# Side-chain swaps in a nanobody against a DUF4286 family protein

The starting design is a nanobody (VHH) that sits across a helical surface and the neighboring strands of its target, a DUF4286 family protein from Phycisphaerales. All structures here are predictions, and every effect on binding is computed from them, not measured.

Target sequence: MSAQGPISLTVSPVAYTVIAETANSDSARAFSDWLLNGHIADVIRAGALSGSLVRIDTGDSQIYRFEVRYMFASDAAFRAYEAGPAASLRAEGIALFGPDSEHHVHFERTLGTVLNDSVRG

Starting nanobody: QVQLVESGGGLVQPGGSLRLSCAASGFTFSDSNMNWYRQVPGQGLEWVTSISYDGKTNYADSVKGRFTVSRDNPKSTVSLQMNSLKPEDTGVYYCMAVEFKGIMSSHWGQGTQVTVSS

Numbering runs sequentially along each chain, without an antibody scheme. On the helical surface, the binder's D31, N33 and Y53 gather around target R79, while F100 rests against target F78, R79 and E82. Framework residues Y37, W47 and W108 cover the stretch from target A87 to I94. CDR3 also reaches the strands, where M104 lies against target Y16, R109, T110 and L111.

Each variant is built on and compared with the template, the best design so far. Swaps always refer to the binder.

## S50P, Y53F, F100Y and I103V

What happens when CDR2 takes S50P and Y53F while CDR3 takes F100Y and I103V?

Result: The variant scores far below the template and has no reliable docked position. S50 had hydrogen-bonded to the backbone of target A83, which proline cannot do. That is a plausible cause, but the other swaps could contribute.

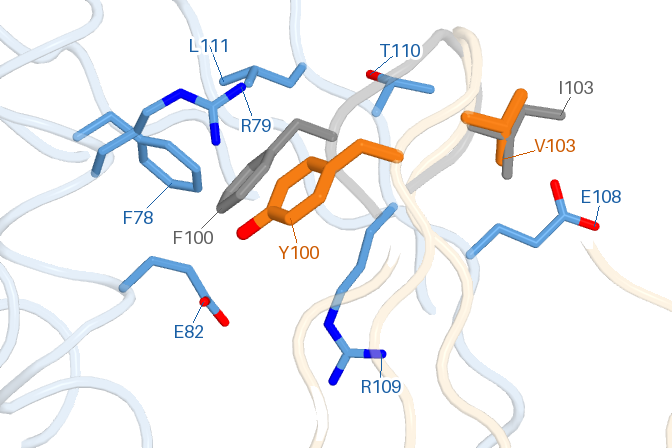
F100Y and I103V near target F78, R79, E82 and R109, with old side chains gray, new ones orange and target residues blue. Each close-up shows one of several predicted models, with close polar atoms joined by dashes; the text follows the consensus of the predictions, so the two can differ.

## Y53L

Can leucine replace this CDR2 tyrosine?

Result: The swap is predicted to be strongly deleterious. Y53 lay against target R79, and without it the model cannot place the nanobody with confidence. A broad ring against the arginine may help hold this particular template in position.

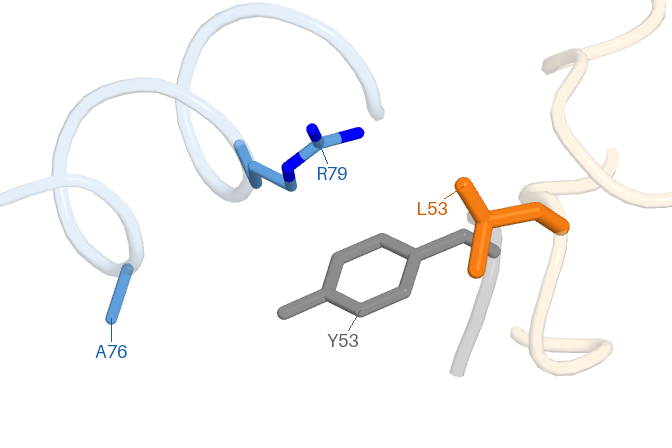
Y53L with target A76 and R79.

## N58T, V98I, F100L and I103V

How does N58T in CDR2 fare alongside V98I, F100L and I103V in CDR3?

Result: This variant falls far below the template, with no dependable pose. N58 had hydrogen-bonded to the backbone of target A83, and V98 and F100 both leaned on target E82. Several contacts are altered together, so no single swap can be blamed.

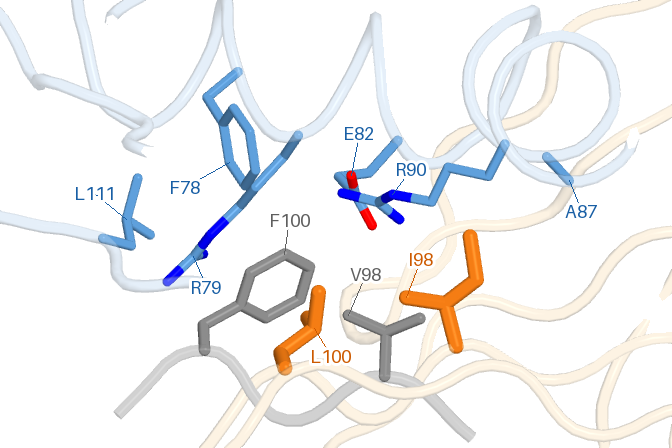
F100L and V98I with target F78, R79, E82 and R90.

## K101G

What follows from removing a lysine side chain in CDR3?

Result: The swap is predicted to be beneficial, and the variant becomes the template. K101 had no consistent contact, and G101 only grazes target L111. Next door, however, binder G102 gains a backbone-to-backbone hydrogen bond with L111, while binder N58 stops resting on target G84. Glycine's flexibility probably lets the loop settle against the strand.

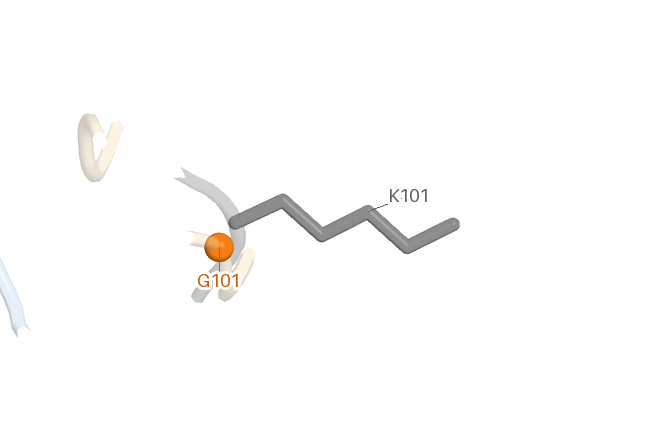
K101G, with no target residue near enough to draw.

## Y53L and S106D

What does Y53L in CDR2 do when paired with S106D in CDR3?

Result: The pair scores above the template and is carried forward. D106 turns a hydrogen bond with target R109 into a salt bridge, whereas L53 only brushes target R79. Binder D31 and N33 lose their bonds to R79, and binder Y37 shifts its packing from target R90 to A87 and A91.

The new charge pair is the likelier source of the gain, since Y53L alone fared badly. That comparison predates G101, though, so the credit is uncertain.

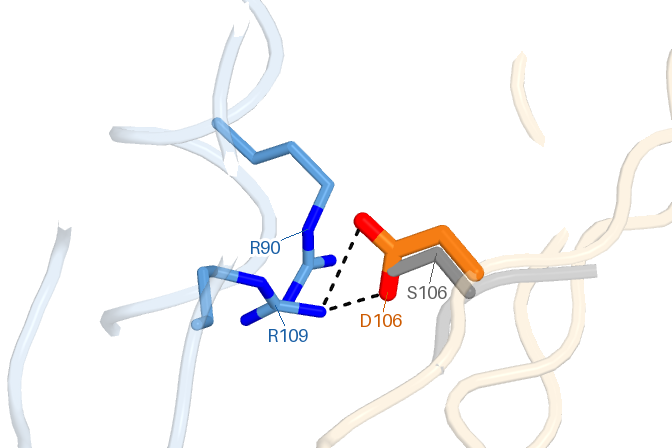
S106D with target R90 and R109.

## M104I

Can branched isoleucine stand in for flexible methionine in CDR3?

Result: The swap is predicted to be deleterious. Like methionine, I104 nestles against target Y16, F78, R109 and L111 and keeps the backbone hydrogen bond with R109. It even adds target T110, so the contacts do not explain the drop.

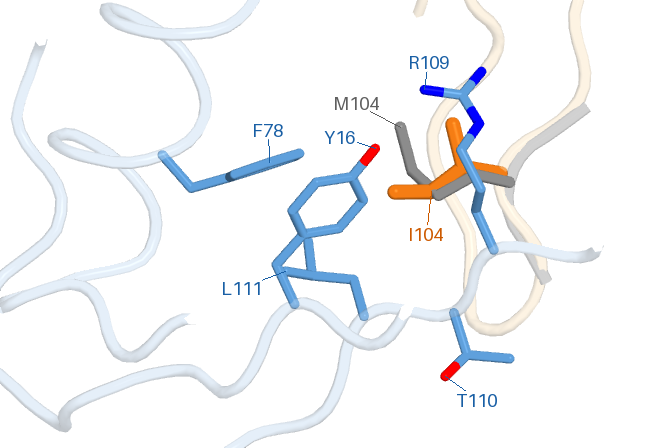
M104I with target Y16, F78, R109, T110 and L111.

## N35F, F100Y, G101R and D106E

What comes of larger side chains, with N35F in CDR1 and F100Y, G101R and D106E in CDR3?

Result: The variant scores below the template. F35 packs against target E82, A83 and A87, Y100 gives up target F78 but hydrogen-bonds to E82, and E106 forms salt bridges with both target R90 and R109. However, R101 finds no lasting partner, and binder G102 loses its backbone bond to target L111. That loss fits the idea that the loop benefits from glycine at 101, although this swap is not isolated.

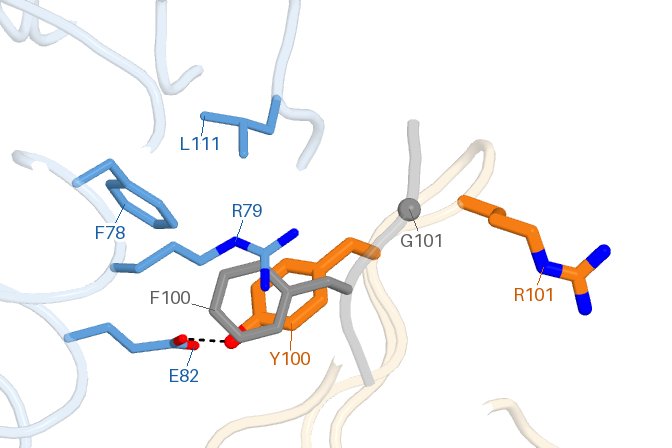
F100Y and G101R with target F78, R79, E82 and L111.

## T57I and F100L

How does the design respond to T57I in CDR2 with F100L in CDR3?

Result: The pair is predicted to be neutral, and the template stays. Position 57 makes no stable contact before or after. L100 only skims target F78, R79 and E82, where phenylalanine had packed, which suggests that the ring is dispensable here.

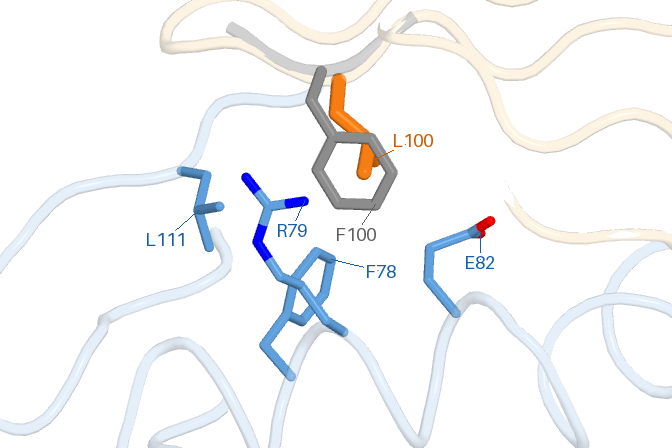
F100L with target F78, R79, E82 and L111.

## N33Y

What does an aromatic ring do in place of this CDR1 asparagine?

Result: The swap is predicted to be strongly deleterious. Y33 lies against target E82 and A83 and hydrogen-bonds to the backbone of target R79. It gives up asparagine's hydrogen bond to E82, and binder V98 also loses its packing on that glutamate. The site appears to suit a compact hydrogen-bond donor better than a bulky ring.

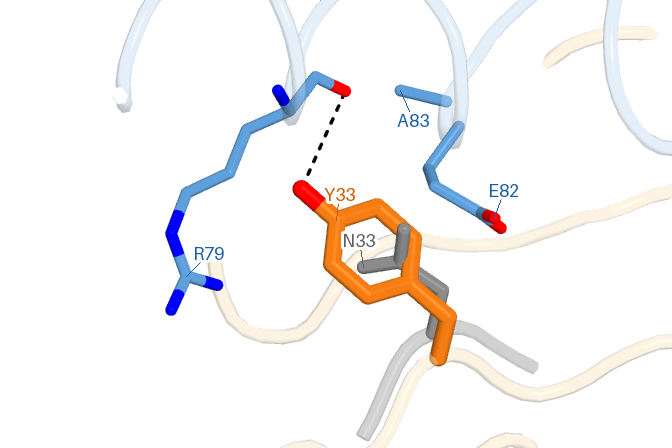
N33Y with target R79, E82 and A83.

## D31S and K56I

Does it matter if D31S in CDR1 and K56I in CDR2 each remove a charge?

Result: The variant scores about level with the template and is not kept. Neither position engages the target steadily, before or after. D31 had already lost its salt bridge with target R79, so there was presumably little to give up.

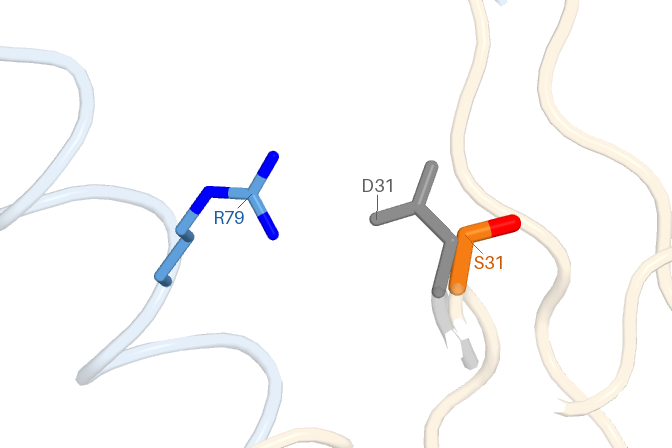
D31S with target R79.

## S50L, F100L, G101D and S105A

What is the effect of S50L in CDR2 with F100L, G101D and S105A in CDR3?

Result: The combination scores far below the template. L50 presses on target A83, which serine only grazed, and L100 keeps packing only on target E82. D101 still brushes target L111, while A105 loses a faint contact with target R109. F100L was tolerated earlier, so crowding at 50 or a stiffer loop at 101 are plausible but unproven causes.

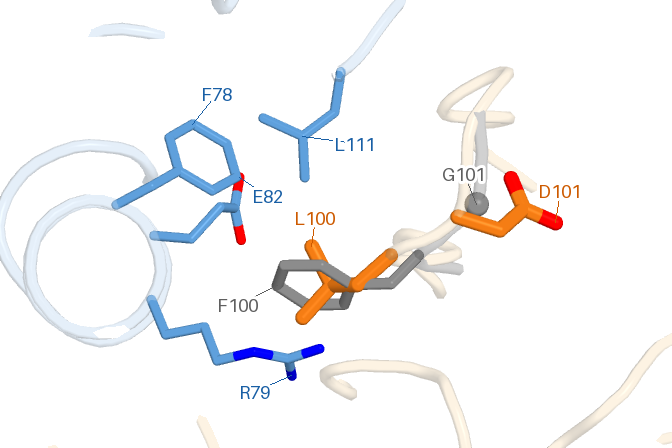
F100L and G101D with target F78, R79, E82 and L111.

## N33K, S52G, F100D and S105V

How do N33K in CDR1, S52G in CDR2, and F100D and S105V in CDR3 work together?

Result: They are predicted to be strongly deleterious, and no trustworthy pose emerges. The swaps remove the asparagine that bonded to target E82 and put an acid where F100 lay against that glutamate. Charge repulsion may contribute, but the effects cannot be separated.

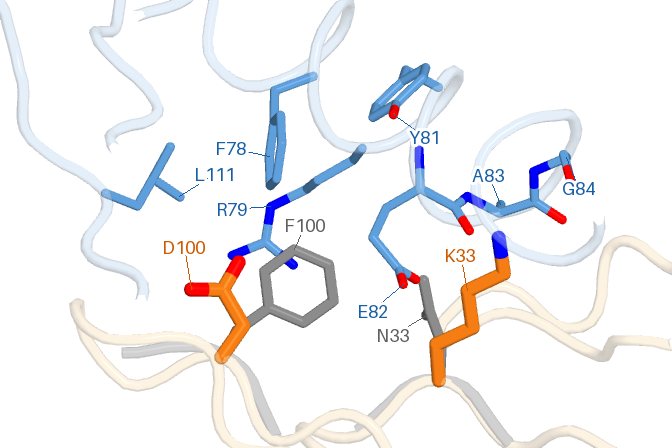
F100D and N33K, overlaid on the template's pose, with target F78, R79, E82 and A83.

## T57I and M104I

What happens with isoleucine at both 57 in CDR2 and 104 in CDR3?

Result: The variant scores below the template, as M104I did alone. I57 has no regular partner, and I104 again retains methionine's contacts while adding target T110. T57I seems to be a bystander, and the contacts leave the decline unexplained.

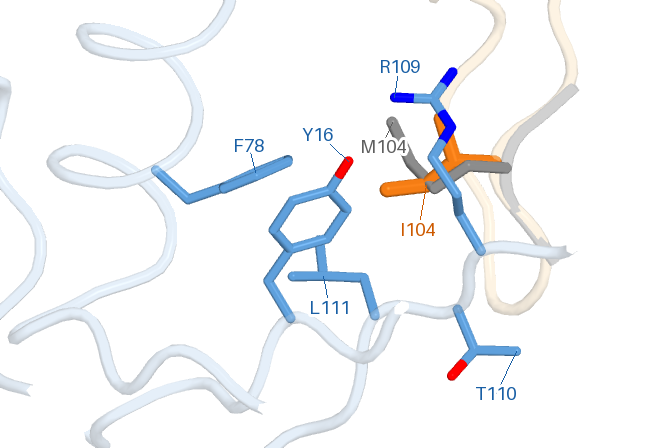
M104I with target Y16, F78, R109, T110 and L111.

## T57I, F100L, M104I and S105K

What if T57I in CDR2 accompanies F100L, M104I and S105K in CDR3?

Result: The combination is predicted to be beneficial, and all four swaps enter the template. L100 packs only on target R79. I104 matches methionine's contacts with target Y16, F78, R109 and L111, including the backbone bond. Neither I57 nor K105 holds a contact.

Only S105K is new, but it is never tried alone, and L100 and I104 also appear together for the first time. The loop may fit better as a whole, though the contacts do not show why.

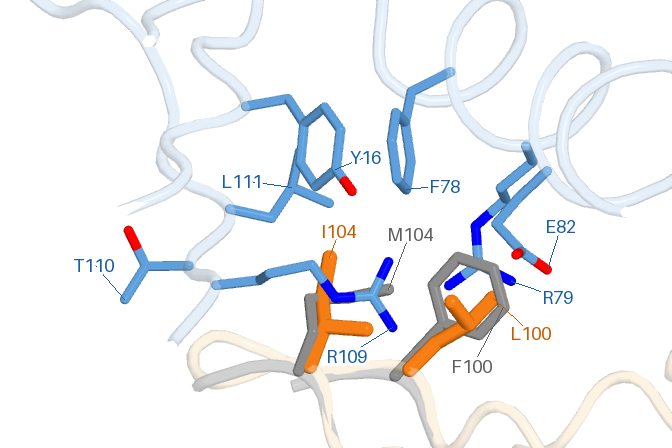
M104I and F100L with target Y16, F78, R79, R109 and L111.

## N33E and N35Q

Can two CDR1 asparagines give way to longer polar side chains?

Result: The variant scores far below the template. Q35 gains a hydrogen bond to target R90, but E33 loses the one to target E82, and binder V98 again comes away from that residue. Glutamate is normally unable to donate this bond and would repel E82, making N33E the likelier cause.

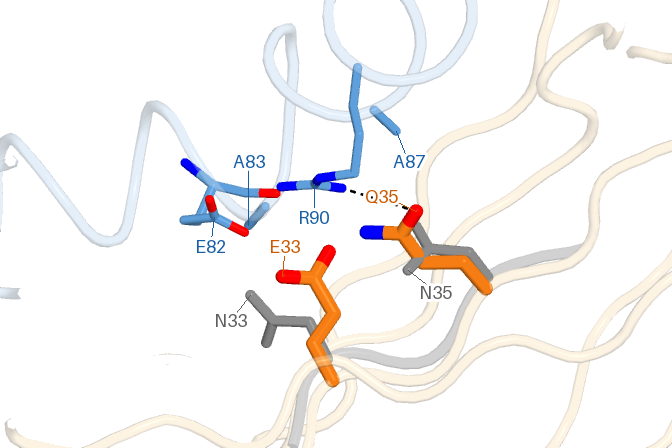
N33E and N35Q with target E82, A83, A87 and R90.

## S52L, L100F, I104V and D106E

How does S52L in CDR2 combine with L100F, I104V and D106E in CDR3?

Result: The set is predicted to be strongly deleterious, leaving the docked position uncertain. It adds bulk near target A83, restores the ring at 100, shrinks the side chain that lay against target Y16 and lengthens the acid that paired with target R109. Which change matters is unresolved.

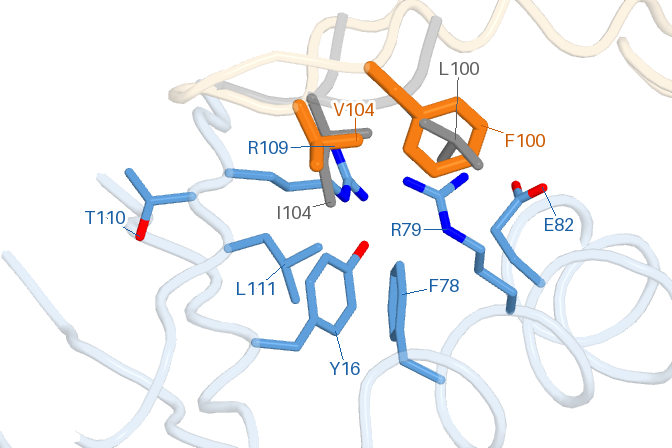
I104V and L100F with target Y16, F78, R79, R109 and L111.

## The best design

The best design carries Y53L, T57I, F100L, K101G, M104I, S105K and S106D. It scores far above the starting nanobody, and its interface is predicted with confidence.

Final nanobody: QVQLVESGGGLVQPGGSLRLSCAASGFTFSDSNMNWYRQVPGQGLEWVTSISLDGKINYADSVKGRFTVSRDNPKSTVSLQMNSLKPEDTGVYYCMAVELGGIIKDHWGQGTQVTVSS

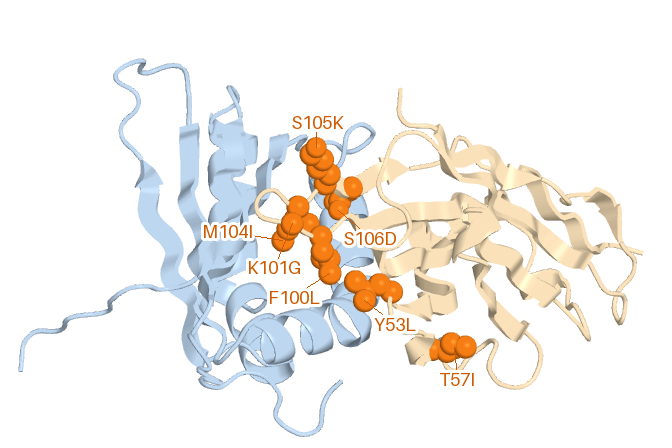
The whole final complex, with the target pale blue, the binder pale orange and side chains that differ from the start as orange spheres.

## What this target wants

Along the strands, the predictions favor a CDR3 that pairs backbone to backbone, through binder G102 with target L111 and binder 104 with target R109. They favor glycine at 101, aspartate at 106 opposite R109, and a hydrophobic side chain at 104 against target Y16, F78 and L111. Isoleucine there comes out ahead only alongside L100 and K105.

On the helical surface, they favor a compact, neutral hydrogen-bond donor at binder 33 for target E82, with V98 packed alongside and leucine or phenylalanine at 100 against target R79. Binder N58 bonds to the backbone of target A83. Binder Y37, L45, W47, M96 and W108 cover target A87 to I94, though these five are never varied.

The predictions argue against bulk or charge at 33 and, less firmly, against replacing G101 or S50. Positions 31, 56 and 57 appear tolerant once they are clear of the target. Extra contacts alone are a poor guide, and a swap's predicted effect can depend on the swaps that accompany it.